The target is a DUF4351 domain-containing protein from Pseudomonadota.

Target sequence: MCVGDGINLPDEQRGKQAGWQEGLQKGQQQGRQEGEALLLQRLLTRRFGALSADCVARIRTASSGQLEQWSDRVLDARTLAEVFEQA

Starting minibinder sequence: MDEEERRRAAERAELFAMFAILKRIIDRFYRRRGDDDARRLRERADALADSFLRNIERIDPRGYPEYRAAIEDILLRVLDLA

In silico complex, binder last:
Amino acid sequence: MCVGDGINLPDEQRGKQAGWQEGLQKGQQQGRQEGEALLLQRLLTRRFGALSADCVARIRTASSGQLEQWSDRVLDARTLAEVFEQA
Amino acid sequence: MDEEERRRAAERAELFAMFAILKRIIDRFYRRRGDDDARRLRERADALADSFLRNIERIDPRGYPEYRAAIEDILLRVLDLA
């Protein structure tokens, strides 16, 4: 049975770049999260007024997935709580 | 060491993320409204993103606040119209 063809991707090249690419990817993901959090904080502040320290901390520590989910709700939410709760 | 290079890389990553959020919101707004206002704002967002991507290597970090302000302006207009 031919079982190896799908795993003959360019494996031989991955070892040369793995450490550097991992460090670059991690820095880019941290920058991504920081940018998403900053923008969401700005939008919520402009729409709903000053945010509590707890709210800011929640935004600043959320994952990118959570930030994107909350950002998807900014258009429809009528209150700050609806952004976080899907009301 | 290249402290400035790291700072520029972080600022670029932040702008990429802000453009990604802009795209998510503007595409949702366009799908909701589908009118000329929504279309024009989407075209502004796309043109701004294209400008950033074409000039990413050349953009002086002192210009990043202007991109950020433009993203915010588009999104504030979307929120006002939504």

All structures and binding effects described here are predicted by computation, not measured in a laboratory.

Problem. Trial 1 makes R68L and L76E in helix 3 of the starting binder, which serves as the template until a mutant outperforms it. Binder Arg68 only grazes target Leu38, while binder Leu76 rests against target Arg46. Is this variant predicted to be a weaker or stronger partner?

Solution. Apparently neither, so the template stays. Leu68 still grazes Leu38, and Glu76 lies against Arg46 without forming a salt bridge. The new side chains seem to do much the same work as the old ones.

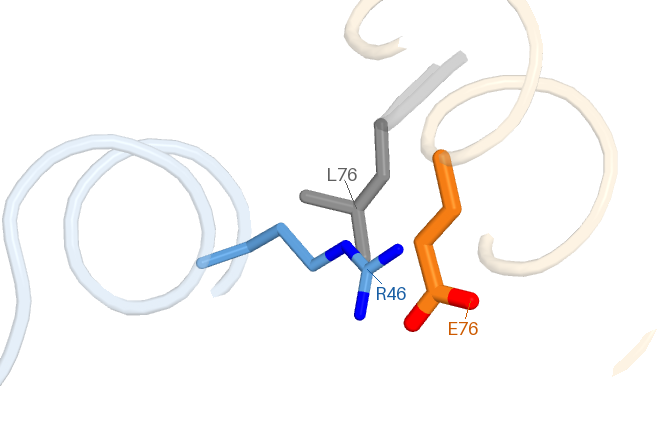
L76E beside target Arg46, with the old side chain in gray, the new one in orange and target residues in blue. Here and below, any dashes link polar atoms that lie close in one sampled model; the description keeps to bonds found in a majority of the models.

Problem. Trial 2 combines R32A in helix 1 with I71M in helix 3. Binder Arg32 forms a salt bridge with target Asp76, and binder Ile71 brushes target Leu39. How would you characterise the impact on the modelled bound state?

Solution. It is greatly destabilised, and both mutations are dropped. Neither new residue holds a steady contact, the binder shifts, and its Arg28 leaves target Leu75. The lost salt bridge is a plausible cause, though Met71 may contribute.

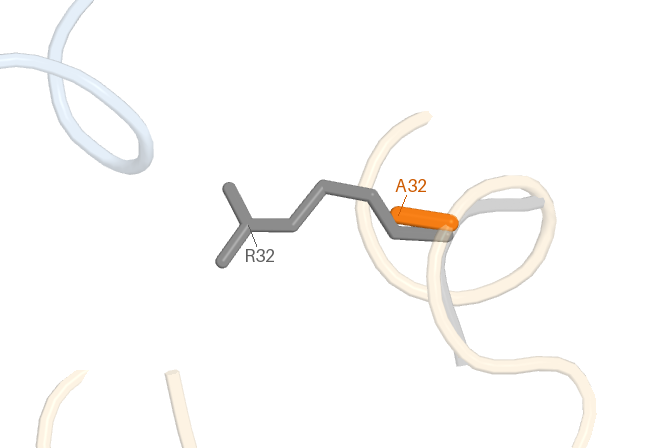
R32A, with the old binder laid onto the new pose and no target residue close enough to draw.

Problem. Trial 3 makes L75A in helix 3, where the binder's leucine packs against target Leu39 and Leu43. Does this weaken or strengthen the predicted grip?

Solution. Neither: the grip is essentially unchanged, and the template stands. Ala75 hardly reaches either leucine, but binder Ile25 now meets target Leu43 and Val74, which may make up for the lost packing.

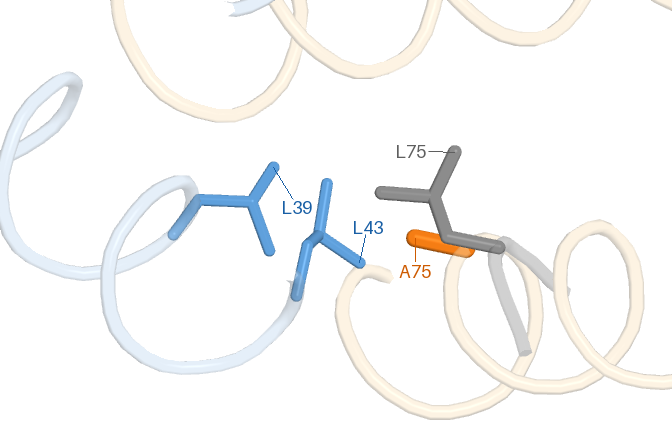
L75A with target Leu39 and Leu43.

Problem. Trial 4 makes R32E, reversing the charge of the binder residue that pairs with target Asp76. Is the variant expected to hold on as well as before?

Solution. No, it is predicted to hold on less well and is set aside. Glu32 puts a negative charge near Asp76, the pose moves, and binder Arg28 again loses target Leu75. This lone mutation suggests that the arginine's attraction to Asp76 helps keep the binder in place.

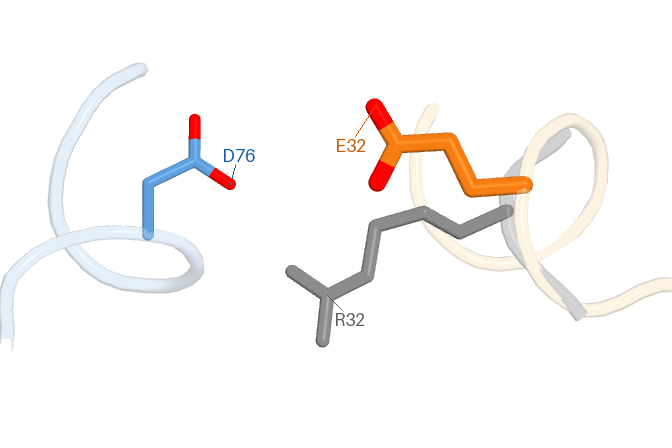
R32E near target Asp76, with the old binder laid onto the new pose.

Problem. Trial 5 brings A13F, R24Q and R32G to helix 1. Binder Ala13 sits against target Gly31, Arg24 touches target Glu68 and pairs with Asp72, and Arg32 pairs with target Asp76. Is this bad news for predicted binding?

Solution. Yes, predicted binding suffers badly, and the template stays. The variant finds no reliable placement, so its contacts cannot be read. Removing salt bridges while adding a bulky ring at a close approach could explain this, but the effects cannot be separated.

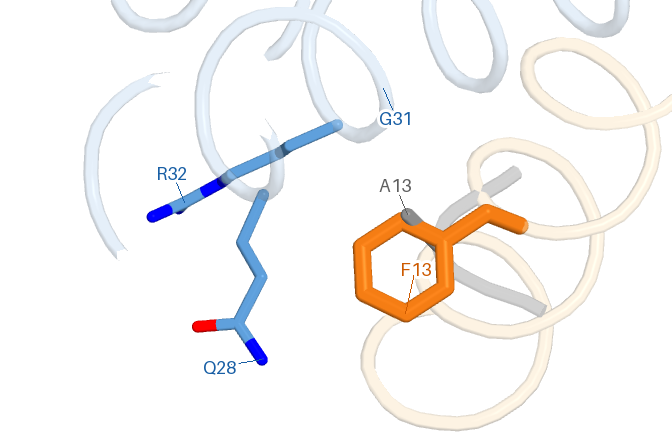
A13F near target Gln28, Gly31 and Arg32, with the variant laid onto the earlier design's pose.

Problem. Trial 6 makes M18Q, I21K and R28N in helix 1. Binder Met18 covers target Gly35 and Leu39, and Ile21 nestles among target Glu36, Leu39, Glu68 and Ser71. Binder Arg28 hydrogen-bonds to the backbone of target Asp72 and leans on Leu75. Are these mutations bad news for the modelled complex?

Solution. Yes, very bad news, and none is kept. The prediction settles on no trustworthy arrangement. Polar side chains at 18 and 21 probably suit the greasy surface of Leu39 poorly, although Asn28 may share the blame.

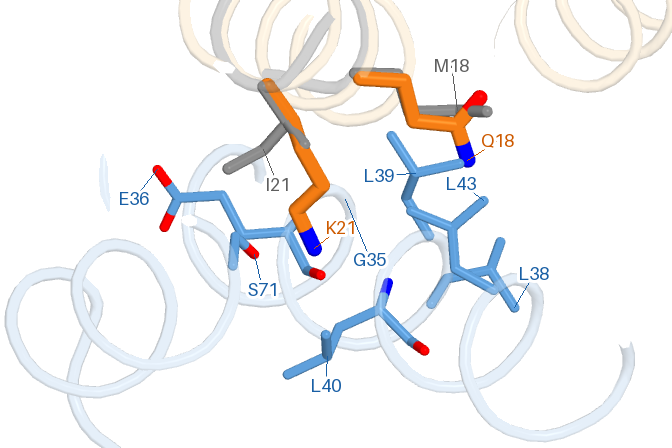
I21K and M18Q laid onto the earlier design's pose, among target residues including Gly35, Glu36, Leu39 and Ser71.

Problem. Trial 7 pairs A10R in helix 1 with E72S in helix 3. Binder Ala10 has no lasting target contact, and binder Glu72 lies against target Arg42. Is this variant predicted to be a weaker or stronger partner?

Solution. Stronger, it appears, and it becomes the template. Arg10 reaches target Gly31, while Ser72 hydrogen-bonds to Arg42. Either the longer reach at 10 or the compact polar group at 72 could account for the gain.

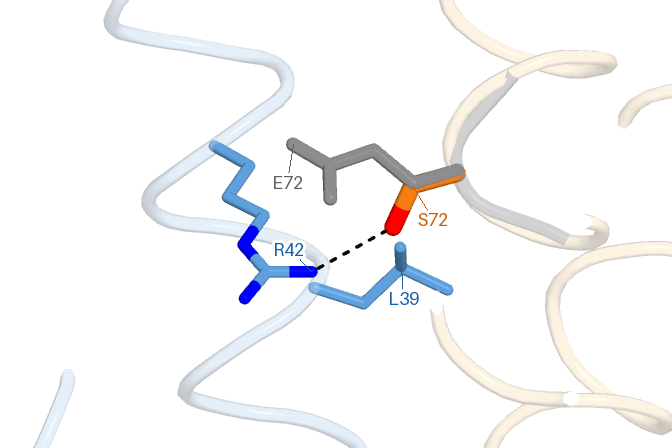
E72S with target Leu39 and Arg42, the old binder laid onto the new pose.

Problem. Trial 8 makes I25V in helix 1, trimming a binder side chain that packs against target Leu75. What is the impact on the modelled bound state?

Solution. It is sharply destabilised, so the template keeps Ile25. Val25 still touches Leu75, and binder Arg10 picks up target Gln30. These contacts do not explain so large a loss.

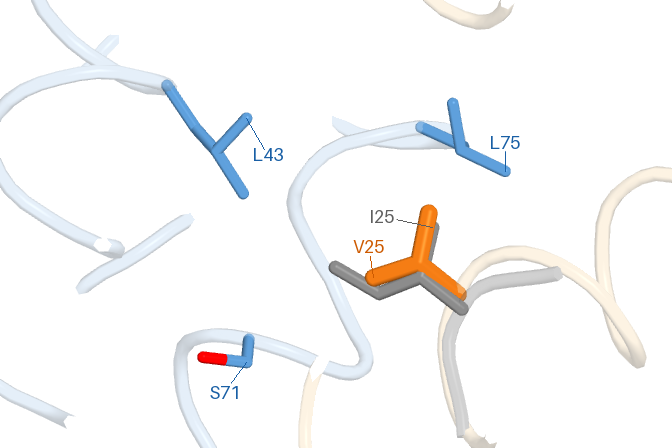
I25V with target Leu43, Ser71 and Leu75.

Problem. Trial 9 makes A17G in helix 1, where the binder's methyl group presses on target Arg32 and Glu36. Does this weaken or strengthen the predicted grip?

Solution. It strengthens the predicted grip, and Gly17 joins the template. The glycine only skims target Arg32, Gly35 and Glu36, but binder Arg24 gains packing and a salt bridge with target Glu68. Glycine usually costs helix stability, yet removing the methyl here may let the helices settle together more comfortably.

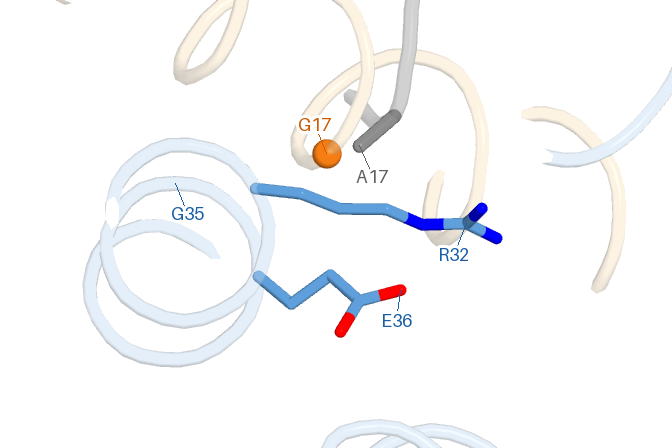
A17G with target Arg32, Gly35 and Glu36.

Problem. Trial 10 combines R12K, I25L and L75K. Binder Arg12 has no steady target contact, Ile25 touches target Ser71 and Leu75, and binder Leu75 packs against target Leu39 and Leu43. Is the variant expected to hold on as well as before?

Solution. No, its predicted hold is far poorer, and it is discarded. Lys12 and Lys75 make no stable contact, Leu25 turns to target Leu43, and helix 3 loses interactions with target Arg42, Arg46 and Leu75. Alanine was tolerated at binder position 75, so a charge facing the leucines is a likelier culprit than lost bulk, though it is not tested alone.

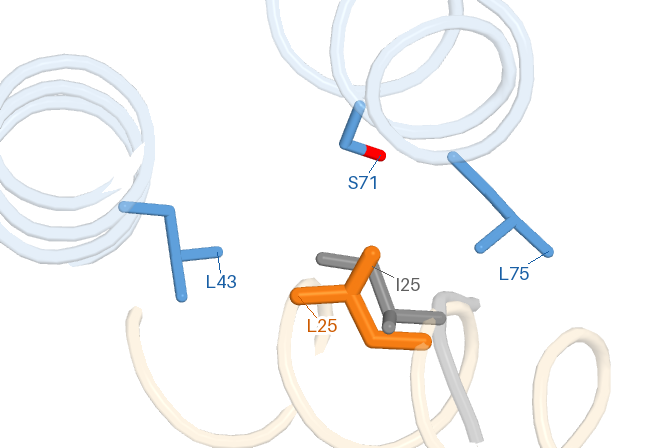
I25L with target Leu43, Ser71 and Leu75.

Problem. Trial 11 makes I25L and R28K. Binder Ile25 rests on target Ser71 and Leu75, while binder Arg28 bonds to the backbone of target Asp72 and pairs with Asp76. Is this bad news for predicted binding?

Solution. No, it is neutral news, and the template is unchanged. Leu25 touches target Leu75, as does Lys28, which also preserves the arginine's polar interactions. Similar chemistry seems sufficient, even though binder Phe29 loses contact with that leucine.

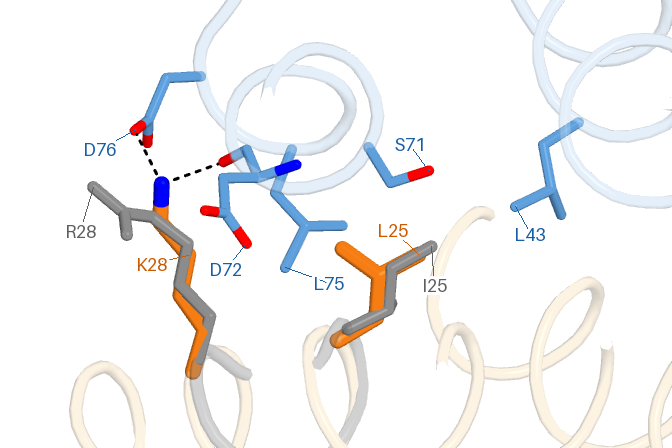
R28K and I25L with target Leu43, Ser71, Asp72, Leu75 and Asp76.

Problem. Trial 12 makes E14D in helix 1. Binder Glu14 lies over target Gly31 and Gly35, close to the like charge of Glu34. Is the mutation bad news for the modelled complex?

Solution. Yes, predicted binding falls, so Glu14 stays. Asp14 keeps the Gly31 contact but trades packing on Gly35 for a hydrogen bond to its backbone. The shorter side chain probably covers this flat patch less well, and aspartate is also less suited to a helix.

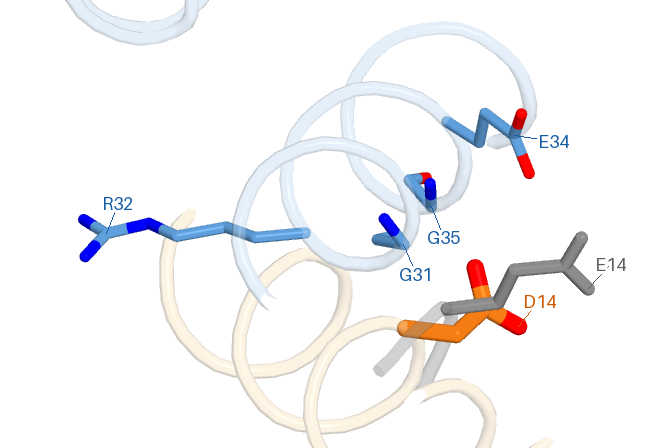
E14D with target Gly31, Arg32, Glu34 and Gly35.

Problem. Trial 13 makes R28Q and L76E. Binder Arg28 engages target Asp76 and the backbone of Asp72, and binder Leu76 rests against target Arg46. Is this variant predicted to be a weaker or stronger partner?

Solution. Apparently neither, and the template stands. Gln28 hydrogen-bonds to the backbone of target Ser71, Asp72 and Leu75, and Glu76 forms a salt bridge with Arg46. These gains may be offset by the missing bridge to target Asp76 and by binder Ile25 and Val78 leaving target Leu75.

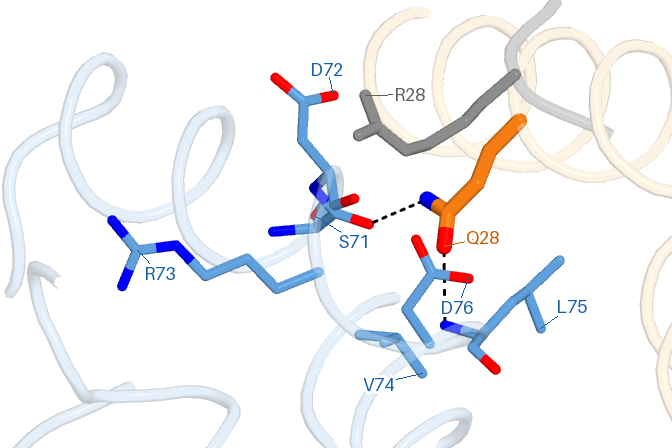
R28Q beside the target stretch from Ser71 to Asp76.

Problem. Trial 14 makes M18I in helix 1, where the binder's methionine covers target Gly35 and Leu39. How does the modelled bound state respond?

Solution. It is essentially unaltered, so Met18 remains. Ile18 covers the same residues, suggesting that this site needs a hydrophobic side chain but allows some freedom of shape.

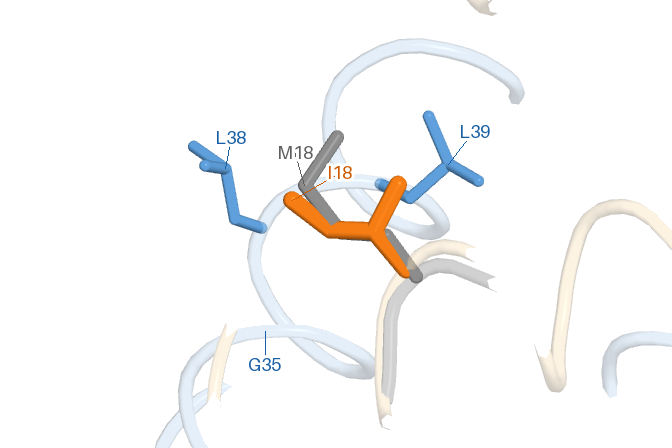
M18I with target Gly35, Leu38 and Leu39.

Problem. Trial 15 combines F16Y, R24T and I56V. Binder Phe16 and Ile56, the latter in helix 2, have no steady target contact. Binder Arg24 forms salt bridges with target Glu68 and Asp72 and bonds to the Glu68 backbone. Does this set weaken or strengthen the predicted grip?

Solution. Neither, and the template stays. Tyr16 and Val56 remain out of contact, while Thr24 rests against target Ser71 and Asp72. Binder Arg28 now pairs with Asp72, perhaps standing in for the missing arginine.

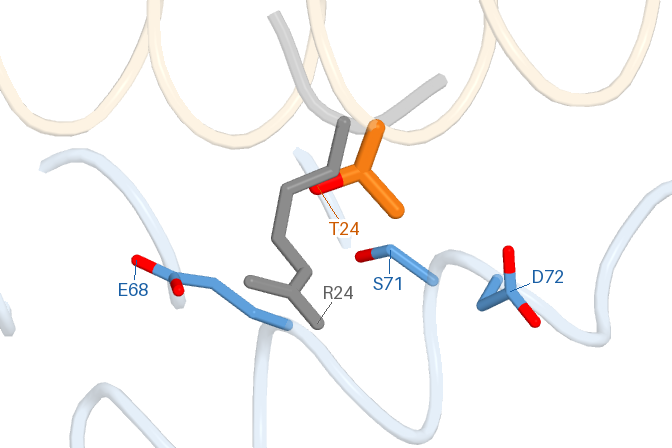
R24T with target Glu68, Ser71 and Asp72.

Problem. Trial 16 makes A13E, I25A and L76V. Binder Ala13 touches target Gln28 and Gly31, Ile25 touches target Ser71 and Leu75, and Leu76 touches target Arg46. Is the variant expected to hold on as well as before?

Solution. No, its predicted hold is weaker, and it is dropped. Glu13 and Val76 keep their predecessors' partners, but Ala25 scarcely reaches target Leu43 and Leu75. Thinner hydrophobic packing is a possible cause, though this trial does not isolate it.

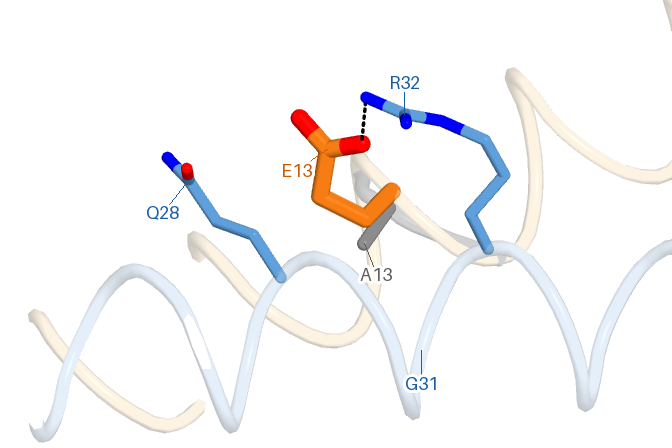
A13E with target Gln28, Gly31 and Arg32.

Problem. Trial 17 makes L53I in helix 2, at a binder position with no lasting target contact. Is this bad news for predicted binding?

Solution. No, it makes little difference, and the template keeps Leu53. Ile53 also stays clear of the interface, which probably explains why this conservative mutation passes unnoticed.

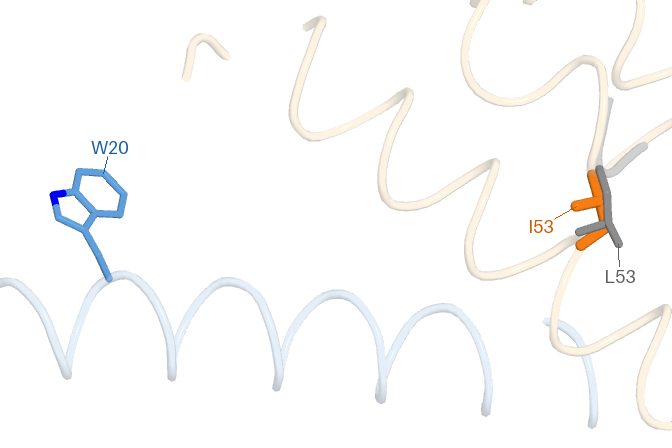
L53I with target Trp20.

Problem. Trial 18 combines E14Q, I25V and L76D. Binder Glu14 covers target Gly31 and Gly35 near Glu34, Ile25 rests on target Ser71 and Leu75, and Leu76 lies against target Arg46. Are these mutations bad news for the modelled complex?

Solution. No, they are good news: predicted binding improves, and all three enter the template. Gln14 still covers the glycines and now hydrogen-bonds to Glu34, Val25 touches target Leu75, and binder Asp76 forms salt bridges with target Arg42 and Arg46. Better charge matching at 14 and 76 is a likely reason, though neither is tested alone. I25V by itself was very costly on an earlier template, so its effect may depend on its surroundings.

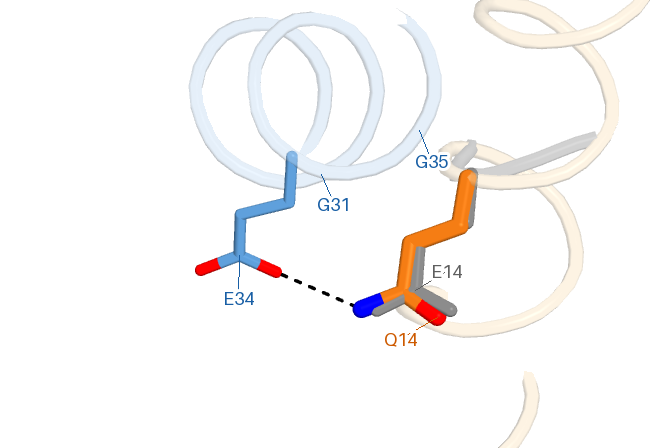
E14Q with target Gly31, Glu34 and Gly35.

The best design overall comes from trial 18 and carries A10R, E14Q, A17G, I25V, E72S and L76D. It is predicted to bind far better than the starting design, with a confidently modelled interface.

Final sequence: MDEEERRRARERAQLFGMFAILKRVIDRFYRRRGDDDARRLRERADALADSFLRNIERIDPRGYPEYRAAISDILDRVLDLA

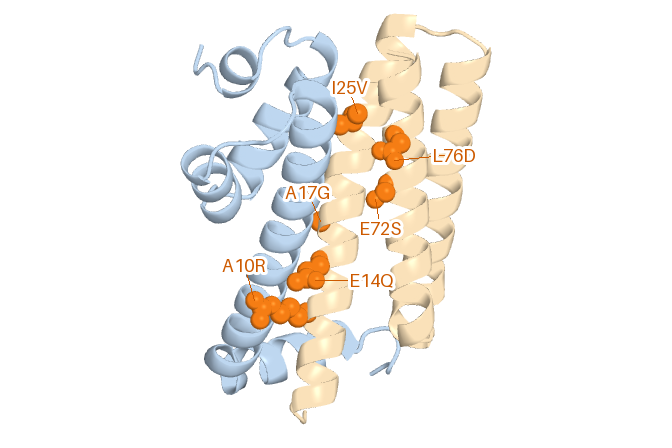
The whole final complex, with the target in pale blue, the binder in pale orange and side chains that differ from the start as orange spheres.

The predictions favor a binder whose helices 1 and 3 cover the target's Leu39, Leu43 and Leu75 with hydrophobic side chains. Binder positions 18, 21, 25 and 75 carry this centre, supported by Phe29, Ile71, Val78 and Leu79. Position 18 accepts methionine or isoleucine, and 75 tolerates alanine, but variants with polar or charged residues at 18, 21 or 75 fare very poorly. Shrinking position 25 is risky, even though the final design has valine there.

Around that centre, the predictions favor complementary charges. Binder Arg32 facing target Asp76 is the best-supported case, since every variant that replaces it does worse. Arg24 and Arg28 serve the same acidic edge but can be replaced in some combinations. Opposite target Arg42 and Arg46, the favored design has Ser72, Asp76 and Asp80, although the variants with glutamate at 76 bring no gain. Along target Gly31 to Gly35, it has a minimal side chain at 17, a neutral glutamine at 14 and Arg10 pairing with Glu34. The predictions argue against aspartate at 14, an acid at 32 and charge pressed against the target's leucines.